Engineer: The target is an Ssl1-like domain-containing protein: GIPLKRLYDFNRVFEHHGQVRLGMMRHLYVVVDGSRTMEDQDLKPNRLTCTLKLLEYFVEEYFDQNPISQIGIIVTKSKRAEKLTELSGNPRKHIASLKKAVDMTCHGEPSLYNSLSIAMQTLKLVFYIYYL

The starting antibody Fv, with heavy (HC) and light (LC) chains each numbered sequentially, is: VH: QVQLQESGPGLVQPSQSLSITCTVSGFSLTLALIHWVRQSPGKGLEWLGVIDDDDDKEYNAAFISRLSISKDNSKSQVFFKMNSLQTNDTAIYFCVRAPSGGRELDYWGQGTLVTVSA VL: DVLMTQTPLSLPVSLGDQASISCRSSQTLSLFGGHDYIEWYLQKPGQSPKLLIYKASNRASGVPDRFSGSGSGTDFTLKISRVEAADLGVYYCFQNDADSLTFGGGTKLEIK

Predicted starting complex, target first:
């Protein structure tokens, strides 16, 4: 996964460059790395579980600060990407899916290309992608 | 002006099905979640289920075997169906809005009384 | 299932008094994300419930500042600093988190 500092810097660049009000930046896709290396236990209990728990916190805070917005969650592994959740403003659905996702099997390699392809098929204006 | 209005049958016989239509105005069902809540003398307020902005549904576990929620975004209508009613299902049934991105139940319909009696 | 217990069941007051209503959950609410997702509603006779407080302490639009919510964990309180006739009715707390959607039993605020 990408360190929180790098994720923060990426988000700041997008917000600063666009200078778009929160109501205009309503769509956010988050891409979660579910590849084999996410089984590594240099973060406890492993990288994936740690990432998913941090993402639960992030999702709650994002909606608290951006109540008229939508998040979609994408998982990438085995050189593929799939939506874990659809783009939606239902906070409880995303949190529930992330809690269930701690049981997923890490496998293969990530595909940023396929993750971006899914995100771009849905978004036509302004979006943010967080790679974790 | 945000408004929600329930339309139901009033009287239902035991073992029959209940159908209630919630008609909304002043907002889009694609930017809101619609919850169903009932109120009865014996059990007070009970949360029954929700349909979200993306047509996903969640039901109270006690009702999941007999409850179905659906909607038609273009008609601004949400449909509530509950099977196998018994007398203890007598209640006022509400449709209730939560804004997209939020959780609070910010606008409630007037409610419709459903009486289950032989 | 989480049980939400409200006390008292009935709270007689004189107009102008302060009122305090308690809500306790049977287990620690999901605080993942750092917020207590507790809402308070007022239902006046013959009317639907109306939202007063969300996220434990935030007043909904149009709600006077004499209403305040507080608390954390399992214990939450709604206070009304100067009760007016328009405040009479039944108050409900409601847990609204990822694991539970549960109403309290209600507290009737009424004139002595």
């Amino acid at each position: 996964g990408i360190p929180l500092k790098r994720l923060y810097d990426f988000n700041r660049v997008f917000e600063h460059h666009g200078q778009v009000r929160l109501g205009m930046m309503r769509h956010l896709y988050v891409v979660v790395d579910g590849s084999r290396t996410m089984e590594d236990q240099d973060l406890k209990p492993n990288r994936l579980t740690c990432t998913l728990k941090l993402l639960e916190y992030f999702v709650e805070e994002y909606f608290d600060q951006n109540p008229i917005s939508q998040i979609g969650i994408i998982v990438t592994k085995s050189k593929r990407a799939e939506k874990l959740t659809e783009l939606s403003g239902n906070p409880r659905k995303h949190i529930a899916s992330l809690k269930k996702a701690v049981d997923m099997t890490c496998h293969g390699e990530p595909s940023l290309y396929n993750s971006l392809s899914i995100a771009m098929q849905t978004l036509k204006l302004v979006f943010y992608i967080y790679y974790l | 002006q945000v408004q929600l209005q329930e339309s139901g049958p009033g009287l239902v016989q035991p073992s029959q099905s209940l159908s209630i239509t919630c008609t909304v105005s002043g907002f889009s069902l694609t930017l809101a979640l619609i919850h169903w809540v009932r109120q009865s003398p014996g059990k007070g307020l009970e949360w029954l289920g929700v349909i979200d902005d993306d047509d996903d549904k969640e039901y109270n576990a006690a009702f999941i075997s007999r409850l179905s929620i659906s909607k038609d975004n273009s008609k601004s209508q949400v449909f509530f169906k509950m099977n196998s009613l018994q007398t203890n299902d007598t209640a006022i049934y509400f449709c209730v809005r939560a804004p997209s991105g939020g959780r609070e139940l910010d606008y409630w319909g007037q409610g419709t009384l459903v009486t289950v009696s032989a | 299932d989480v049980l939400m217990t409200q006390t008292p069941l009935s709270l007689p007051v004189s107009l102008g008094d302060q009122a305090s209503i308690s809500c306790r959950s049977s287990q620690t609410l999901s605080l993942f994300g750092g917020h207590d997702y507790i809402e308070w509603y007022l239902q006046k006779p013959g009317q639907s419930p109306k939202l007063l407080i969300y996220k434990a302490s935030n007043r909904a639009s149009g709600v006077p500042d004499r209403f305040s919510g507080s608390g954390s964990g399992t214990d939450f309180t709604l206070k009304i600093s100067r009760v007016e006739a328009a405040d009479l009715g039944v108050y409900y707390c409601f847990q609204n988190d990822a694991d539970s959607l549960t109403f309290g039993g209600g507290t009737k605020l009424e004139i002595k």

Analyst: Every structure and binding outcome here comes from computation rather than experiment.

Engineer: Is HC D54N + LC D99L bad news for binding?

Analyst: No, predicted binding rises, making this the parent sequence. In CDR-H2, HC D54 formed a salt bridge with target K93 but also pressed against the acidic E86. Asparagine only brushes that loop, perhaps easing repulsion. In CDR-L3, the leucine packs against target K99, which the aspartate hardly reached. Either mutation could be responsible.

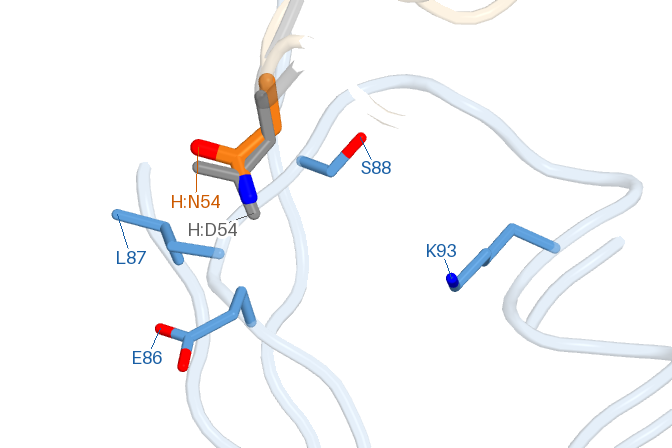
HC D54N beside target E86, L87, S88 and K93, with the old side chain gray, the new one orange and target residues blue. The close-ups each come from a single predicted structure, whose polar contacts are dashed; the text follows the consensus of the predictions, so the two can differ.

Engineer: Does HC G102R + LC N96I enhance binding?

Analyst: Yes, it is predicted to, and both mutations carry forward. The CDR-H3 glycine only grazed target P91, while arginine also reaches lightly toward F63, D64 and P67. In CDR-L3, isoleucine turns a faint contact with target R92 into packing. The added contact may help, though the credit can't be divided.

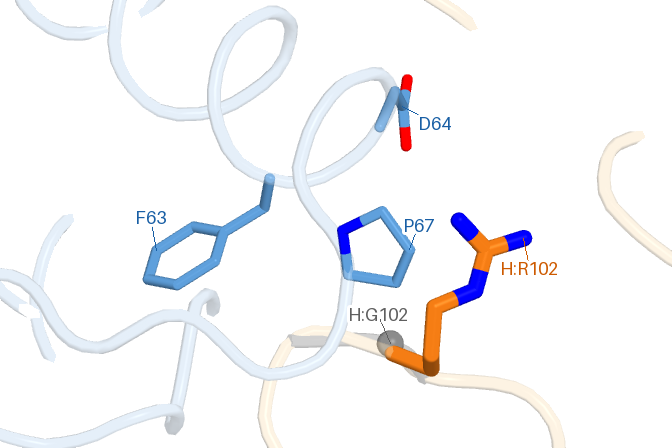
HC G102R near target F63, D64 and P67.

Engineer: After HC D53E + LC D97W, how well does the antibody bind?

Analyst: Probably far less well, so the parent sequence stays. The longer CDR-H2 glutamate trades a hydrogen bond to target Q70 for one to S88, and tryptophan loses the backbone hydrogen bond between LC D97 and target R92. The antibody shifts, and HC D52 loses its salt bridge to target K93. Larger side chains may fit poorly at one or both sites.

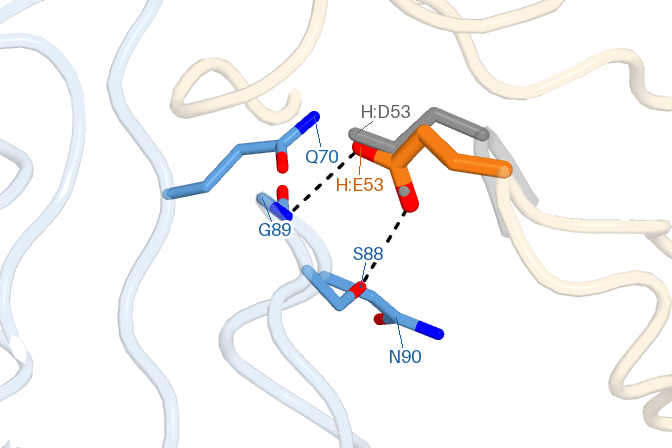
HC D53E with target Q70, S88, G89 and N90.

Engineer: Does HC S100G + LC H35L do anything to binding?

Analyst: Yes, it weakens predicted binding and is dropped. In CDR-L1, LC H35 hydrogen-bonded to target E61 and D64. Leucine packs on Y57 and E60 but cannot make such bonds, a plausible cost on this acidic helix, even though HC R102 gains a salt bridge to target D64. HC position 100 only skims the target with either residue.

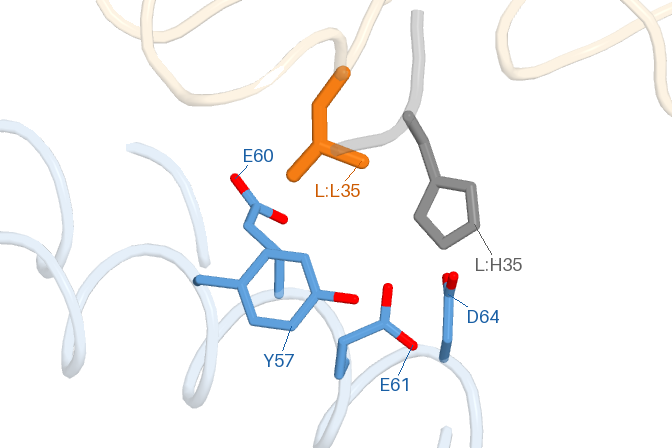
LC H35L beside target Y57, E60, E61 and D64.

Engineer: Is HC D52L + HC S100P a neutral change?

Analyst: No, it is predicted to be very detrimental, with no reliable binding pose, so we keep the parent sequence. HC D52 hydrogen-bonded to target N90 and paired with K93, and a leucine side chain can do neither. Proline could also distort CDR-H3, although the serine it replaces made little contact.

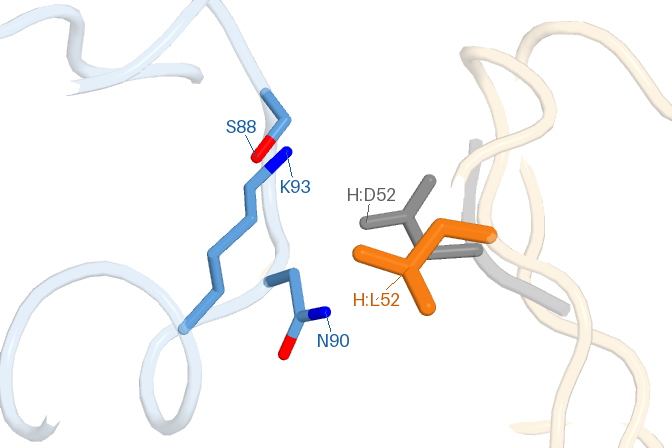
HC D52L overlaid on the earlier pose, near target S88, N90 and K93.

Engineer: Should I expect HC N54W + HC R103Q to leave binding intact, or change it?

Analyst: Expect a large change for the worse. No convincing pose emerges, and neither mutation is kept. In CDR-H3, HC R103 formed a salt bridge with target E60 and packed on R92, and glutamine lacks the charge for that bridge. Tryptophan may also crowd the target loop that HC N54 merely brushed.

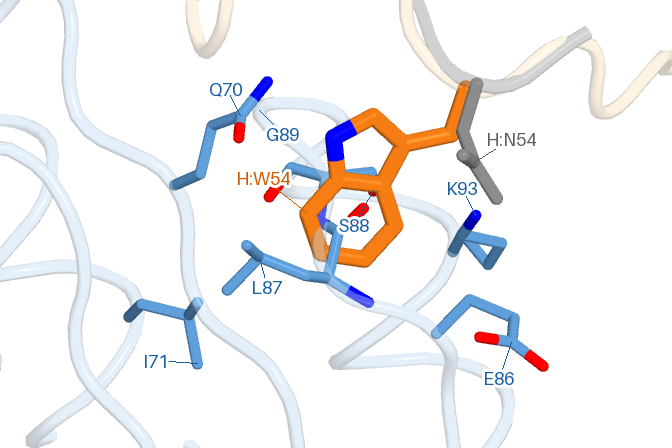
HC N54W overlaid on the earlier pose, near target Q70, E86, S88 and K93.

Engineer: Does LC Y37R + LC I96N hurt binding?

Analyst: No, predicted binding improves, and this becomes the parent sequence. The CDR-L1 tyrosine hydrogen-bonded to target D64, whereas arginine forms salt bridges with both E60 and D64, one helical turn apart. That charge match is the likely gain, since restoring LC N96 gives up packing on target R92.

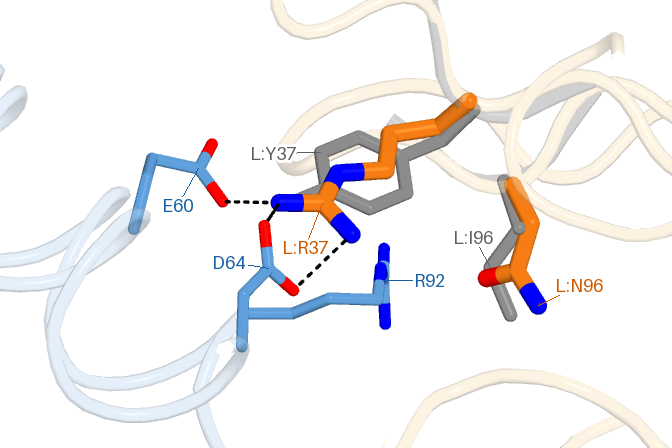
LC Y37R and LC I96N with target E60, D64 and R92.

Engineer: Does HC G101S + LC R37Q strengthen binding?

Analyst: No, predicted binding falls, so the parent sequence stands. The CDR-H3 serine keeps glycine's backbone hydrogen bond to target G89, and adds packing on F63 and P67 and hydrogen bonds to the I68 and S69 backbone. But glutamine loses both salt bridges of LC R37 and scarcely reaches target E60, which probably outweighs those additions.

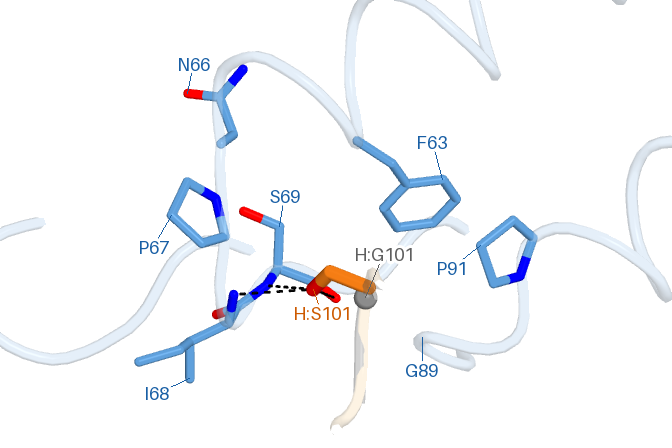
HC G101S among target F63, P67, I68, S69 and G89.

Engineer: How well does it bind after LC R37I + LC L99D?

Analyst: Probably less well, and both are discarded. Isoleucine also gives up the salt bridges to target E60 and D64, again suggesting that charge matters there. Restoring LC D99 removes the packing on target K99, and neighboring LC A98 loses its packing on target I95, so CDR-L3 may share the blame.

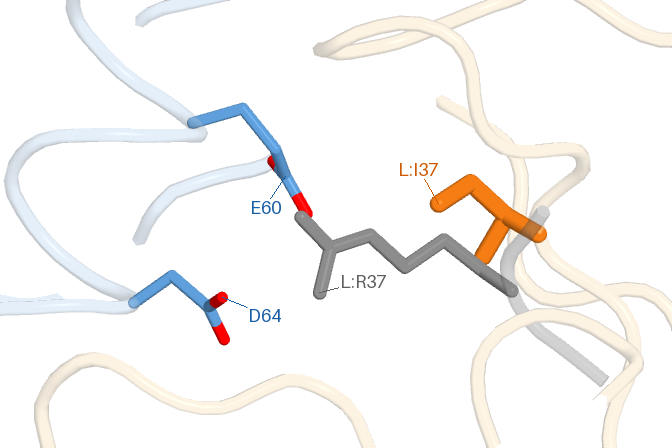
LC R37I near target E60 and D64.

Engineer: Does HC D56E + LC N96K affect binding at all?

Analyst: Yes, predicted binding weakens sharply, with no dependable pose, and the parent sequence is unchanged. In CDR-H2, HC D56 packed against target K93 and formed a salt bridge with it. Glutamate keeps the charge but may be too long. At LC 96, lysine brings positive charge where asparagine grazed target R92, so repulsion is another possibility.

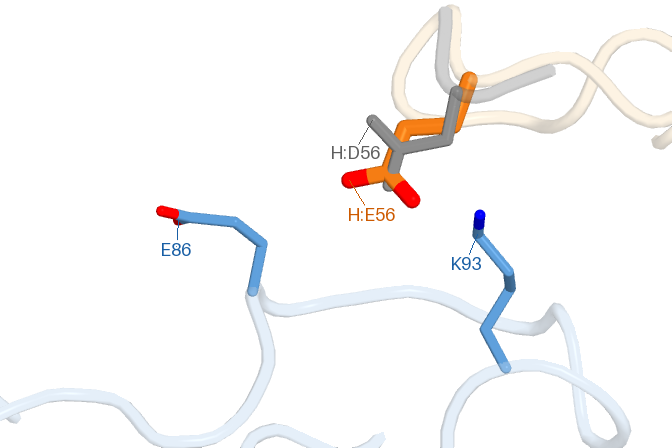
HC D56E near target E86 and K93.

Engineer: Is HC G101K + LC D97R neutral for binding?

Analyst: No, it is predicted to be far worse and is set aside, with no trustworthy pose. The replaced residues made backbone hydrogen bonds, HC G101 to target G89 and LC D97 to target R92. Lysine may not fit so close to the target's backbone, and arginine would put like charge beside R92.

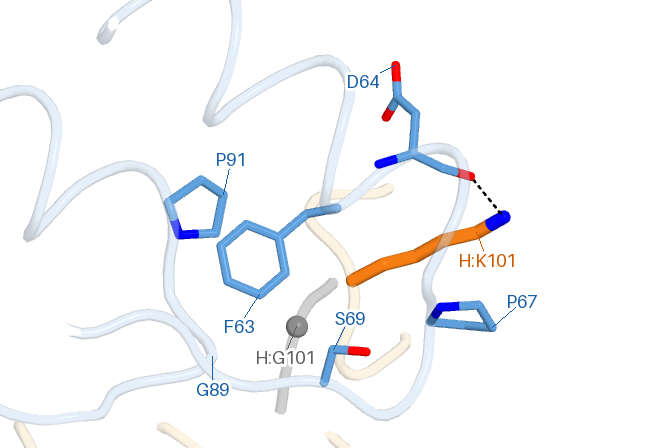
HC G101K near target F63, D64, P67 and G89.

Engineer: Will HC D52N + LC N96S preserve binding or change it?

Analyst: It changes predicted binding greatly for the worse, so it isn't kept. HC D52 bonded to and packed on target N90, while LC N96 lightly touched target R92. Neither replacement holds a steady contact, the antibody moves, and LC H35 leaves the acidic helix. Losing negative charge near target K93 may matter, but the contacts don't fully explain so large an effect.

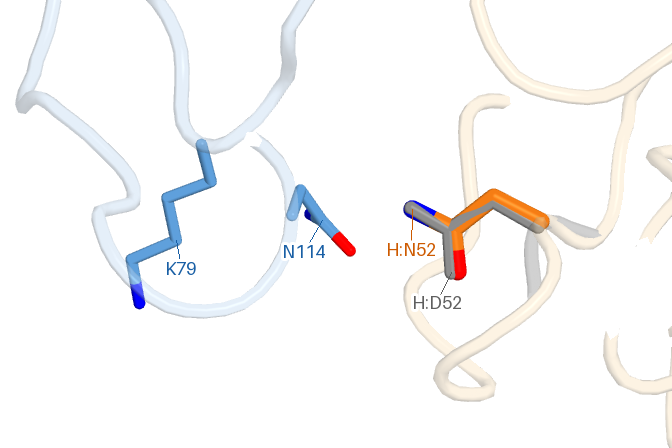
HC D52N with the old antibody overlaid on the new pose, showing target K79 and N114.

Engineer: Is HC D53N + LC L101V bad news for binding?

Analyst: Yes, predicted binding suffers badly, with no credible pose, and we stay with the parent sequence. HC D53 hydrogen-bonded to target S88 and the G89 backbone, and asparagine replaces one accepting oxygen with a donor group. In CDR-L3, LC L101 packed on target R92, which the shorter valine may not reach.

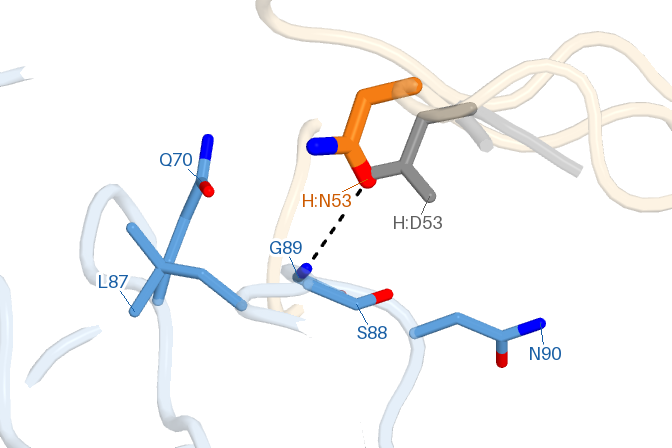
HC D53N beside target Q70, S88, G89 and N90.

Engineer: Does HC D52Q + HC N54R improve binding?

Analyst: No, predicted binding drops steeply and no pose is reliable, so neither is retained. Glutamine lengthens and neutralizes the side chain that bonded to target N90. Arginine replaces a light contact with the target's E86 to S88 stretch, adding bulk and positive charge near K93. Both make CDR-H2 less acidic, which may suit this surface poorly.

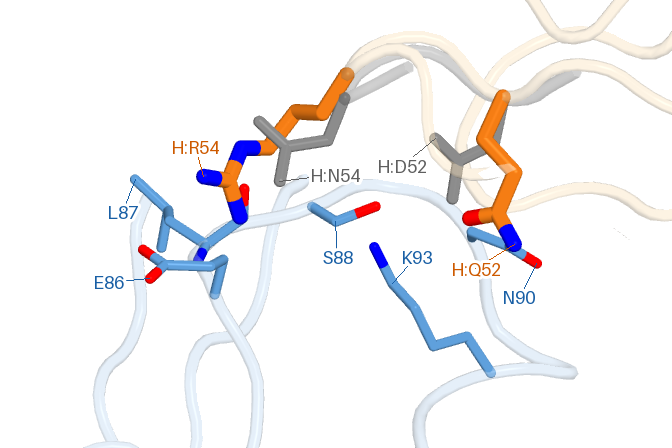
HC D52Q and HC N54R overlaid on the earlier pose, near target E86, S88, N90 and K93.

Engineer: After HC D56N + HC S100K, how does binding compare?

Analyst: It is probably far weaker, again without a dependable pose, and the parent sequence holds. Asparagine cannot form the salt bridge from HC D56 to target K93. Lysine might also crowd target I68, S69 and G89, which HC S100 only skimmed.

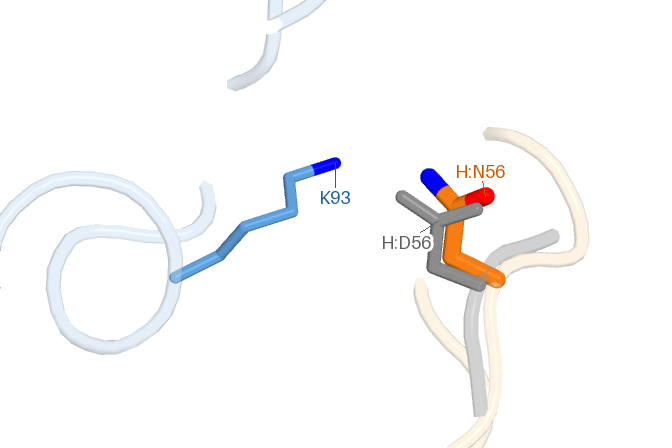
HC D56N overlaid on the earlier pose, beside target K93.

Engineer: Which design comes out best overall?

Analyst: The one carrying HC D54N + HC G102R + LC Y37R + LC D99L. It is predicted to bind far better than the start, with moderate confidence in the interface. Its sequence is: VH: QVQLQESGPGLVQPSQSLSITCTVSGFSLTLALIHWVRQSPGKGLEWLGVIDDNDDKEYNAAFISRLSISKDNSKSQVFFKMNSLQTNDTAIYFCVRAPSGRRELDYWGQGTLVTVSA VL: DVLMTQTPLSLPVSLGDQASISCRSSQTLSLFGGHDRIEWYLQKPGQSPKLLIYKASNRASGVPDRFSGSGSGTDFTLKISRVEAADLGVYYCFQNDALSLTFGGGTKLEIK

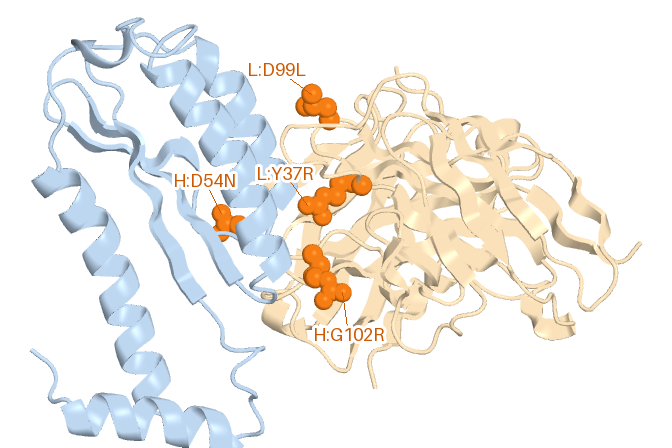
The final complex, with the target pale blue, the antibody pale orange and side chains that differ from the start as orange spheres.

Engineer: What does this target want from a binder?

Analyst: The predictions favor matching charge on two patches. The target's acidic E60 and D64 take positive side chains from LC R37, LC K55 and HC R103, with LC H35 hydrogen-bonding to target E61. The target's basic R92 and K93 take acids from HC E58 and HC D56, respectively. The intervening S88 to N90 loop suits short aspartates at HC 52 and 53 and a backbone bond from a small residue at HC 101. At the edges, the favored design has asparagine at HC 54, HC R102 packing on target P67, and LC A98, L99 and L101 packing on target I95, K99 and R92.

The predictions argue against neutralizing LC R37 or HC R103, replacing the aspartates at HC 52, 53 or 56 even conservatively, and adding positive charge beside target R92 or K93. Because every mutation came paired with another, these preferences remain inferences.